Antibody Fv variants against ubiquitin from Sulfolobaceae

The target is ubiquitin from Sulfolobaceae: MSKVIFFGPLVQAFNSKEIEVKGEDVLQVLKNVDKKGIILDLDNNTIRPGYIILINGVDWRIKGGKITDNDIIQIIPINHGG

The starting Fv, numbered sequentially along each chain, is: VH: QVQLQESGPGLVKPSETLSLTCTVSGFSVNDDANHWVRQAPGKGLEWLGVIIDSGDTYYNTPFTSRLTISVDTSKNQFSLKLSSVTAADTAVYYCARYDDDNEFHWGQGTLVTVSS VL: EIVLTQSPDFQSVTPKEKVTITCRASQSILFSLHWYQQKPDQSPKLLIKHASTLISGIPSRFSGSGSGTDFTLTINSLEAEDAATYYCQQLASIPITFGQGTKLEIK

All structures and effects on binding described here are a model's predictions, plausible but not measured.

The first mutant has aspartate in place of heavy-chain Asn102 (CDR-H3) and arginine in place of light-chain Ile94 (CDR-L3). The pair is computed to be unfavorable. Asp102 turns a hydrogen bond with target Lys63 into a salt bridge. Arg94 still lies against target Arg61 and Ile62 but brings its positive charge close to that of Arg61, and heavy-chain Tyr98 loses contact with Ile62. Repulsion may outweigh the new salt bridge, although the edits are not separated. The starting Fv remains the parent sequence.

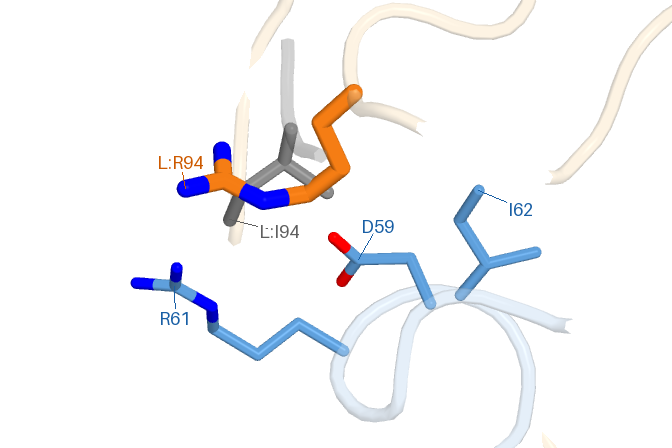
Arginine in place of light-chain Ile94 near target Asp59, Arg61 and Ile62, with the old side chain gray, the new one orange and target residues blue. These views use one predicted model apiece and draw its polar contacts as dashes; the text goes by what most predictions agree on, which may be fewer bonds.

With isoleucine in place of heavy-chain Tyr58 (CDR-H2) and phenylalanine in place of light-chain Ala92 (CDR-L3), the modelled interface improves. Ile58 rests on target Arg61, as the tyrosine does. Whereas Ala92 only grazes the target, Phe92 covers its strand residues Ile52, Leu54 and Ile76, and light-chain Ile94 gains a backbone hydrogen bond to target Asp59. Burial of this hydrophobic patch is a plausible cause, though this mutant cannot apportion the gain. Both edits enter the parent sequence.

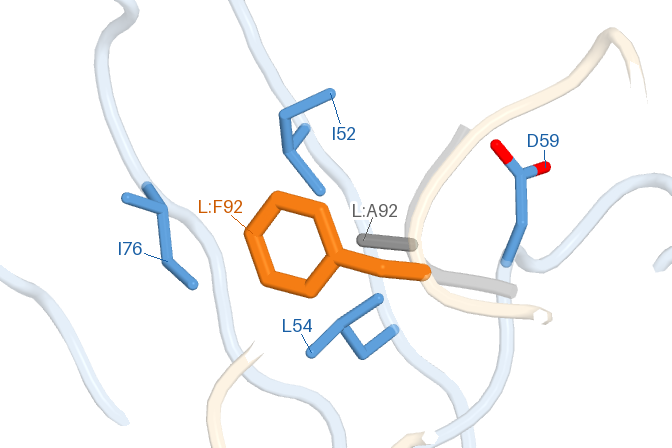
Phenylalanine in place of light-chain Ala92, with target Ile52, Leu54, Asp59 and Ile76.

Isoleucine in place of light-chain Phe92 is computed to be unfavorable. The smaller, branched side chain reaches target Leu54 but not Ile52 or Ile76, and the backbone hydrogen bond from light-chain Ile94 to target Asp59 disappears. Hydrophobicity alone seems insufficient without the reach of the ring, so Phe92 stays.

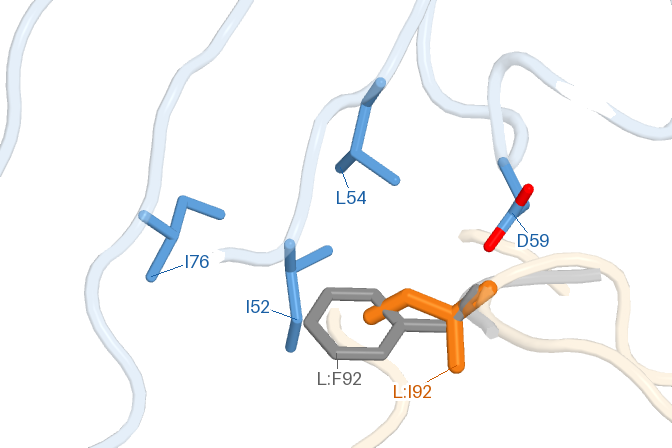
Isoleucine in place of light-chain Phe92, with target Ile52, Leu54, Asp59 and Ile76.

When aspartate stands in place of light-chain Ser32 (CDR-L1), the modelled interface deteriorates. The serine hydrogen-bonds to the backbone of target Gly57, whereas the aspartate only brushes the loop from Gly57 to Asp59. A carboxylate cannot donate a hydrogen bond as a hydroxyl can, which may explain the loss. A salt bridge appearing between heavy-chain Asp100 and target Lys63 does not compensate, and the serine is kept.

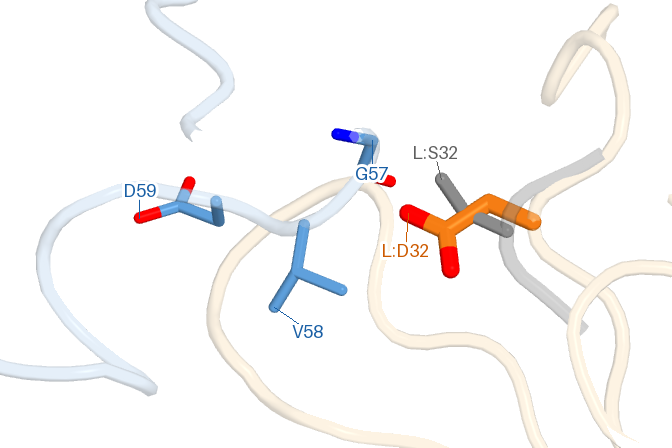
Aspartate in place of light-chain Ser32, with target Gly57, Val58 and Asp59.

Tyrosine in place of heavy-chain Asp31 (CDR-H1) is computed to be neutral. Either residue hydrogen-bonds to target Lys66 through its own backbone, so the side chain probably matters little. The parent sequence is unchanged.

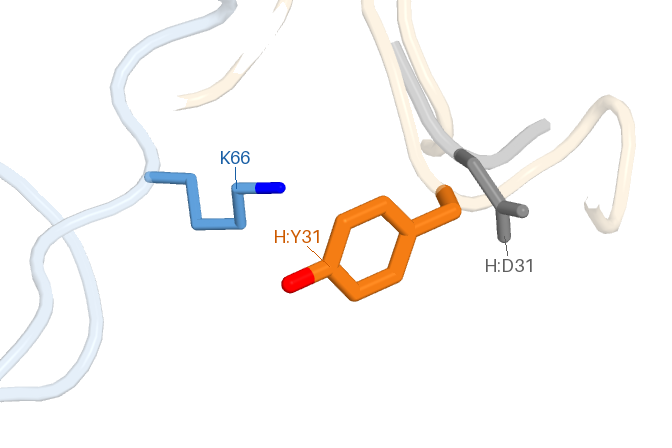
Tyrosine in place of heavy-chain Asp31, with target Lys66.

Serine in place of heavy-chain Asp53 (CDR-H2) leaves the modelled interface about as good as before. A salt bridge with target Lys66 gives way to a glancing contact with Gly64 in the same loop. That ion pair apparently contributes little, as is common where water competes for the charges. The edit is not carried forward.

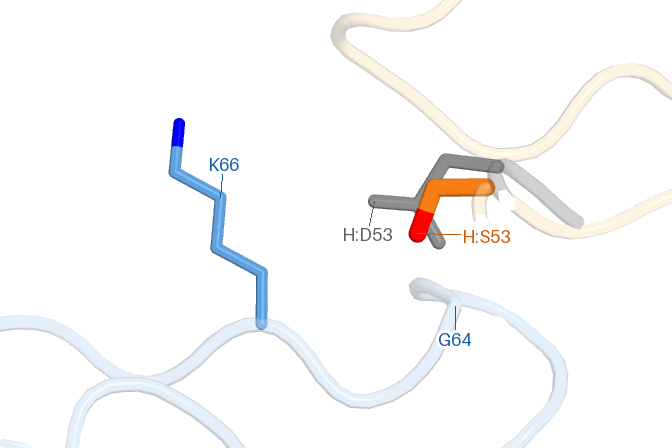
Serine in place of heavy-chain Asp53, with target Gly64 and Lys66.

The next mutant combines tryptophan in place of heavy-chain Tyr98 (CDR-H3) with phenylalanine in place of light-chain Ser32. It is computed to be strongly unfavorable and is set aside. In the parent sequence, Tyr98 lies against target Val58, Ile62 and Lys63, and Ser32 bonds to the backbone of target Gly57. The mutant cannot be placed reliably on the target, so its contacts are unknown. Crowding by either larger ring, or loss of the serine hydroxyl, could be responsible.

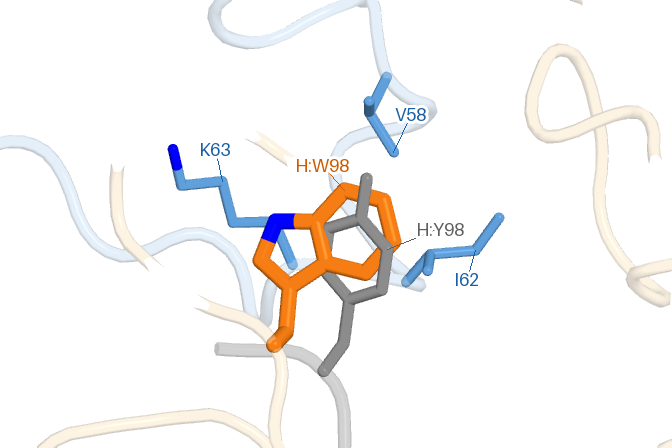
Tryptophan in place of heavy-chain Tyr98, with target Val58, Ile62 and Lys63.

Phenylalanine in place of heavy-chain Ile58 is computed to be favorable and joins the parent sequence. Both side chains rest on Arg61 in the target's short helix, so the contacts alone do not explain the gain. An aromatic face may suit the flat, cationic guanidinium group better than a branched aliphatic chain does. If so, the earlier removal of tyrosine here may simply have been carried along by light-chain Phe92.

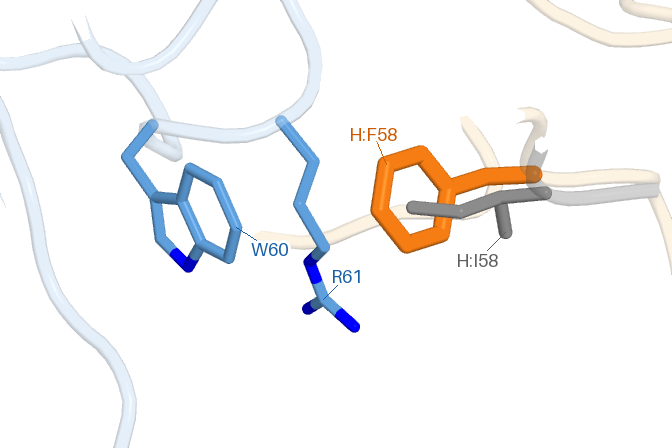
Phenylalanine in place of heavy-chain Ile58, with target Trp60 and Arg61.

With tyrosine in place of heavy-chain Val50 (CDR-H2), the modelled interface deteriorates sharply. The valine scarcely reaches target Arg61, while the tyrosine presses against it. Heavy-chain Asp53 also gains a salt bridge with target Lys66, and light-chain Ile94 meets target Asp59. However, heavy-chain Asn102 leaves target Val58, and light-chain Phe92 leaves target Ile76. The added bulk may shift the target out of its seat, and valine is retained.

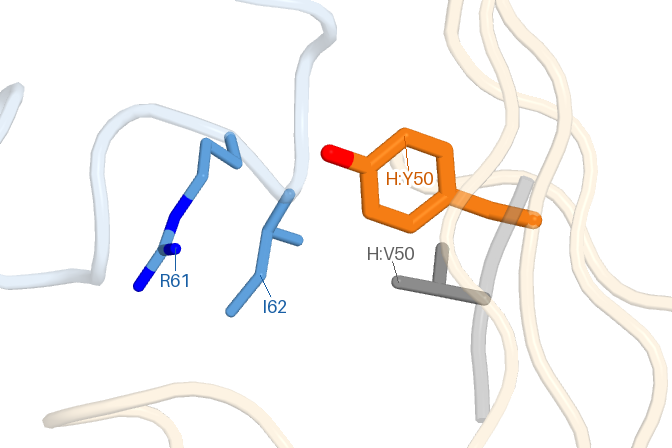
Tyrosine in place of heavy-chain Val50, with target Arg61 and Ile62.

Glutamate in place of light-chain Ile94 makes no appreciable computed difference. It keeps the backbone hydrogen bond to target Asp59 and the contact with Arg61, to which it adds a salt bridge. In exchange, both this position and heavy-chain Tyr98 lose target Ile62, amid other shifts in packing. The electrostatic gain and hydrophobic loss plausibly cancel, and the parent sequence stands.

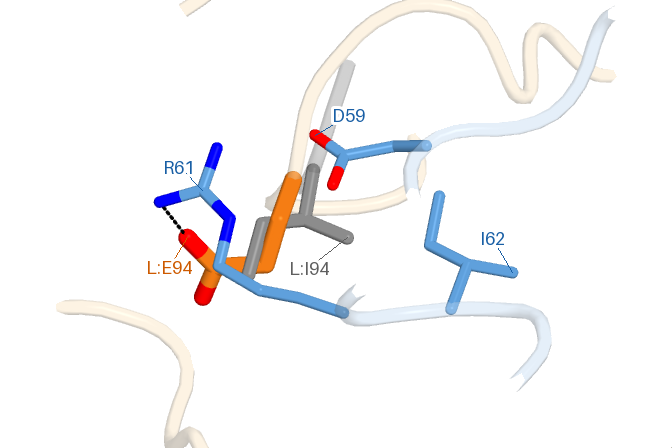
Glutamate in place of light-chain Ile94, with target Asp59, Arg61 and Ile62.

Arginine in place of heavy-chain Glu103 (CDR-H3), together with leucine in place of light-chain Ile94, is computed to be neutral. Position 103 has no consistent target contact with either charge. Leu94 preserves the packing against target Arg61 and Ile62, which may be enough, although its backbone bond to Asp59 is absent. Heavy-chain Asp100 also loses a backbone bond to target Lys63, and heavy-chain Asn102 its contact with target Val58. Neither edit is kept.

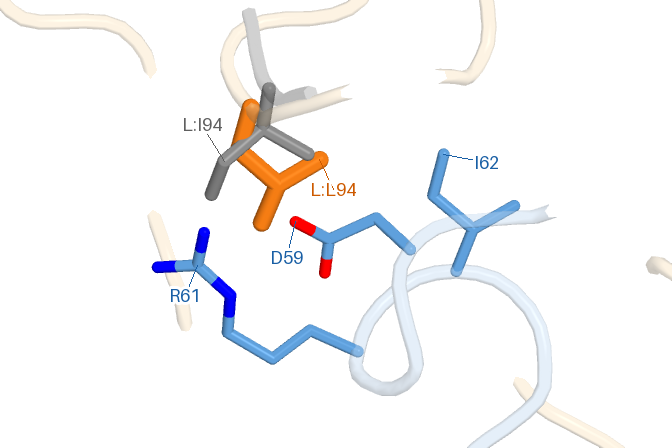
Leucine in place of light-chain Ile94, with target Asp59, Arg61 and Ile62.

A mutant with histidine in place of light-chain Ser32 and valine in place of light-chain Leu91 (CDR-L3) is computed to be strongly unfavorable. His32 keeps the hydrogen bond to target Gly57 and also leans on that residue. Leu91 sits against target Val58 and Ile62 and pairs its backbone with that of Asp59, but the shorter valine hardly reaches any of them. The surroundings rearrange: light-chain Ser93 bonds to target Asp59 instead of Ile94 doing so, and light-chain Phe92 loses target Ile76. Loss of the leucine anchor is a likely cause, though bulk at position 32 may contribute. Both edits are dropped.

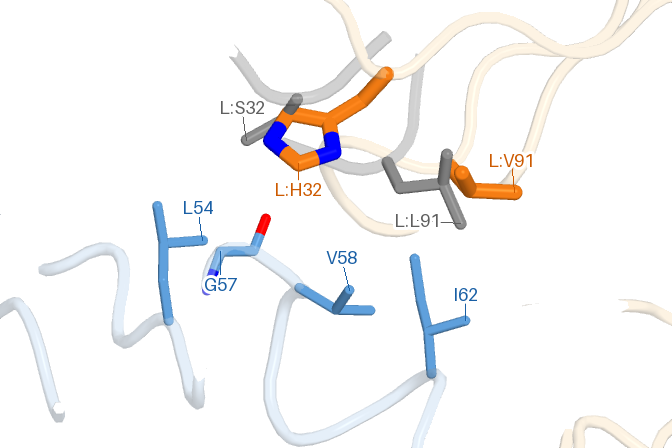
Valine in place of light-chain Leu91 and histidine in place of light-chain Ser32, with target Leu54, Gly57, Val58 and Ile62.

With leucine in place of heavy-chain Tyr98, the modelled interface improves. The leucine holds target Ile62 and Lys63 but gives up Val58. Heavy-chain Asp53 settles against target Gly64, while light-chain Ile94 loses its backbone bond to target Asp59. These contacts do not clearly account for the gain; a smaller side chain may let the target's helix sit more comfortably. Leu98 enters the parent sequence.

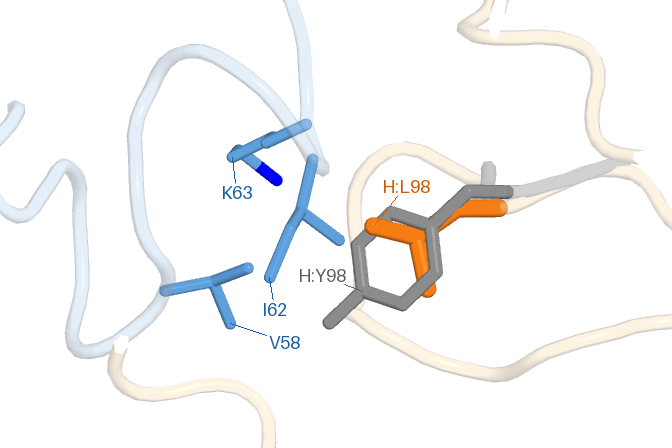
Leucine in place of heavy-chain Tyr98, with target Val58, Ile62 and Lys63.

Glutamine in place of heavy-chain Asp31 and tryptophan in place of heavy-chain Phe58 are together computed to be neutral. Position 31 loses a marginal contact with target Lys66. Trp58 extends from target Arg61 onto Trp60, but heavy-chain Ile52 and Asp53 lose their contacts with target Trp60 and Gly64, respectively. The larger ring seems only to redistribute the packing, and neither edit is adopted.

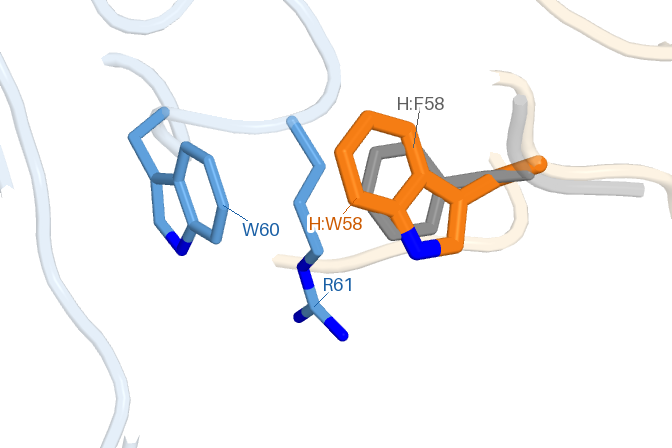
Tryptophan in place of heavy-chain Phe58, with target Trp60 and Arg61.

When tryptophan in place of heavy-chain Phe58 accompanies aspartate in place of light-chain Ile94, the modelled interface deteriorates. Trp58 stays on target Arg61. Asp94 forms a salt bridge with that arginine and still touches target Ile62, but lies near the like charge of target Asp59. Heavy-chain Ile52 loses target Trp60, and heavy-chain Asp53 loses target Gly64 and Lys66. Since the preceding mutant tolerates Trp58, repulsion at Asp94 is the likelier cause. The parent sequence is retained.

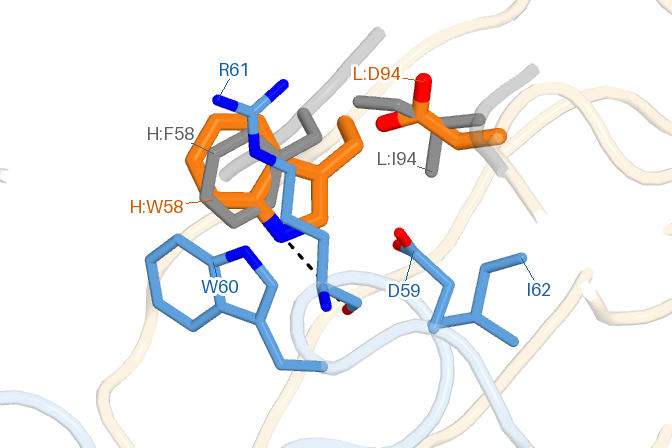
Aspartate in place of light-chain Ile94 and tryptophan in place of heavy-chain Phe58, with target Asp59, Trp60, Arg61 and Ile62.

The best design overall differs from the start by heavy-chain Phe58 and Leu98 and light-chain Phe92. It is computed to be far more favorable than the starting Fv, with a confidently predicted interface. Its sequence is: VH: QVQLQESGPGLVKPSETLSLTCTVSGFSVNDDANHWVRQAPGKGLEWLGVIIDSGDTFYNTPFTSRLTISVDTSKNQFSLKLSSVTAADTAVYYCARLDDDNEFHWGQGTLVTVSS VL: EIVLTQSPDFQSVTPKEKVTITCRASQSILFSLHWYQQKPDQSPKLLIKHASTLISGIPSRFSGSGSGTDFTLTINSLEAEDAATYYCQQLFSIPITFGQGTKLEIK

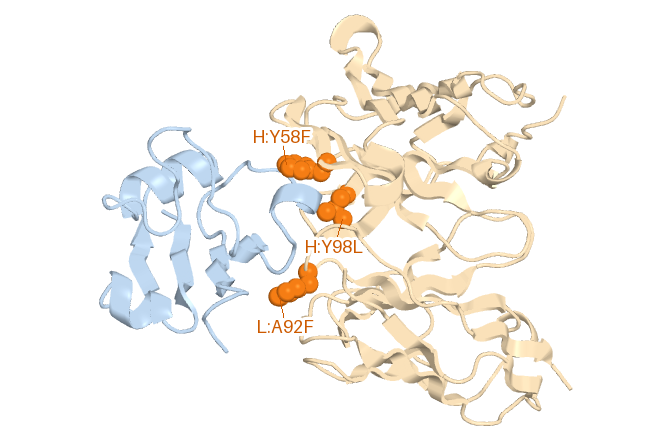
The whole final complex, with the target pale blue, the binder pale orange and the side chains that differ from the start as orange spheres.

The predictions favor a binder that covers the target's hydrophobic strand patch and encloses its short helix with well-sized, mostly nonpolar side chains. Phenylalanine at light-chain 92 spans target Ile52, Leu54 and Ile76, and phenylalanine at heavy-chain 58 lies on target Arg61. Leucines at heavy-chain 98 and light-chain 91 surround target Ile62, together with heavy-chain His35 and light-chain Ile94 and Ile96. Hydrogen bonds to the target's backbone complete the site, notably from the small light-chain Ser32 to Gly57, from light-chain Leu91 to Asp59 and from heavy-chain His35 to Ile62.

The predictions disfavor a bulky ring at heavy-chain 50, aspartate at light-chain 32 and a shorter side chain at light-chain 92. Paired edits also caution, less directly, against enlarging heavy-chain 98 or light-chain 32, shortening light-chain 91, or placing arginine or aspartate at light-chain 94, between the target's oppositely charged Asp59 and Arg61. No mutant that adds a salt bridge is computed to be favorable, so fit appears to matter more than added charge at this site.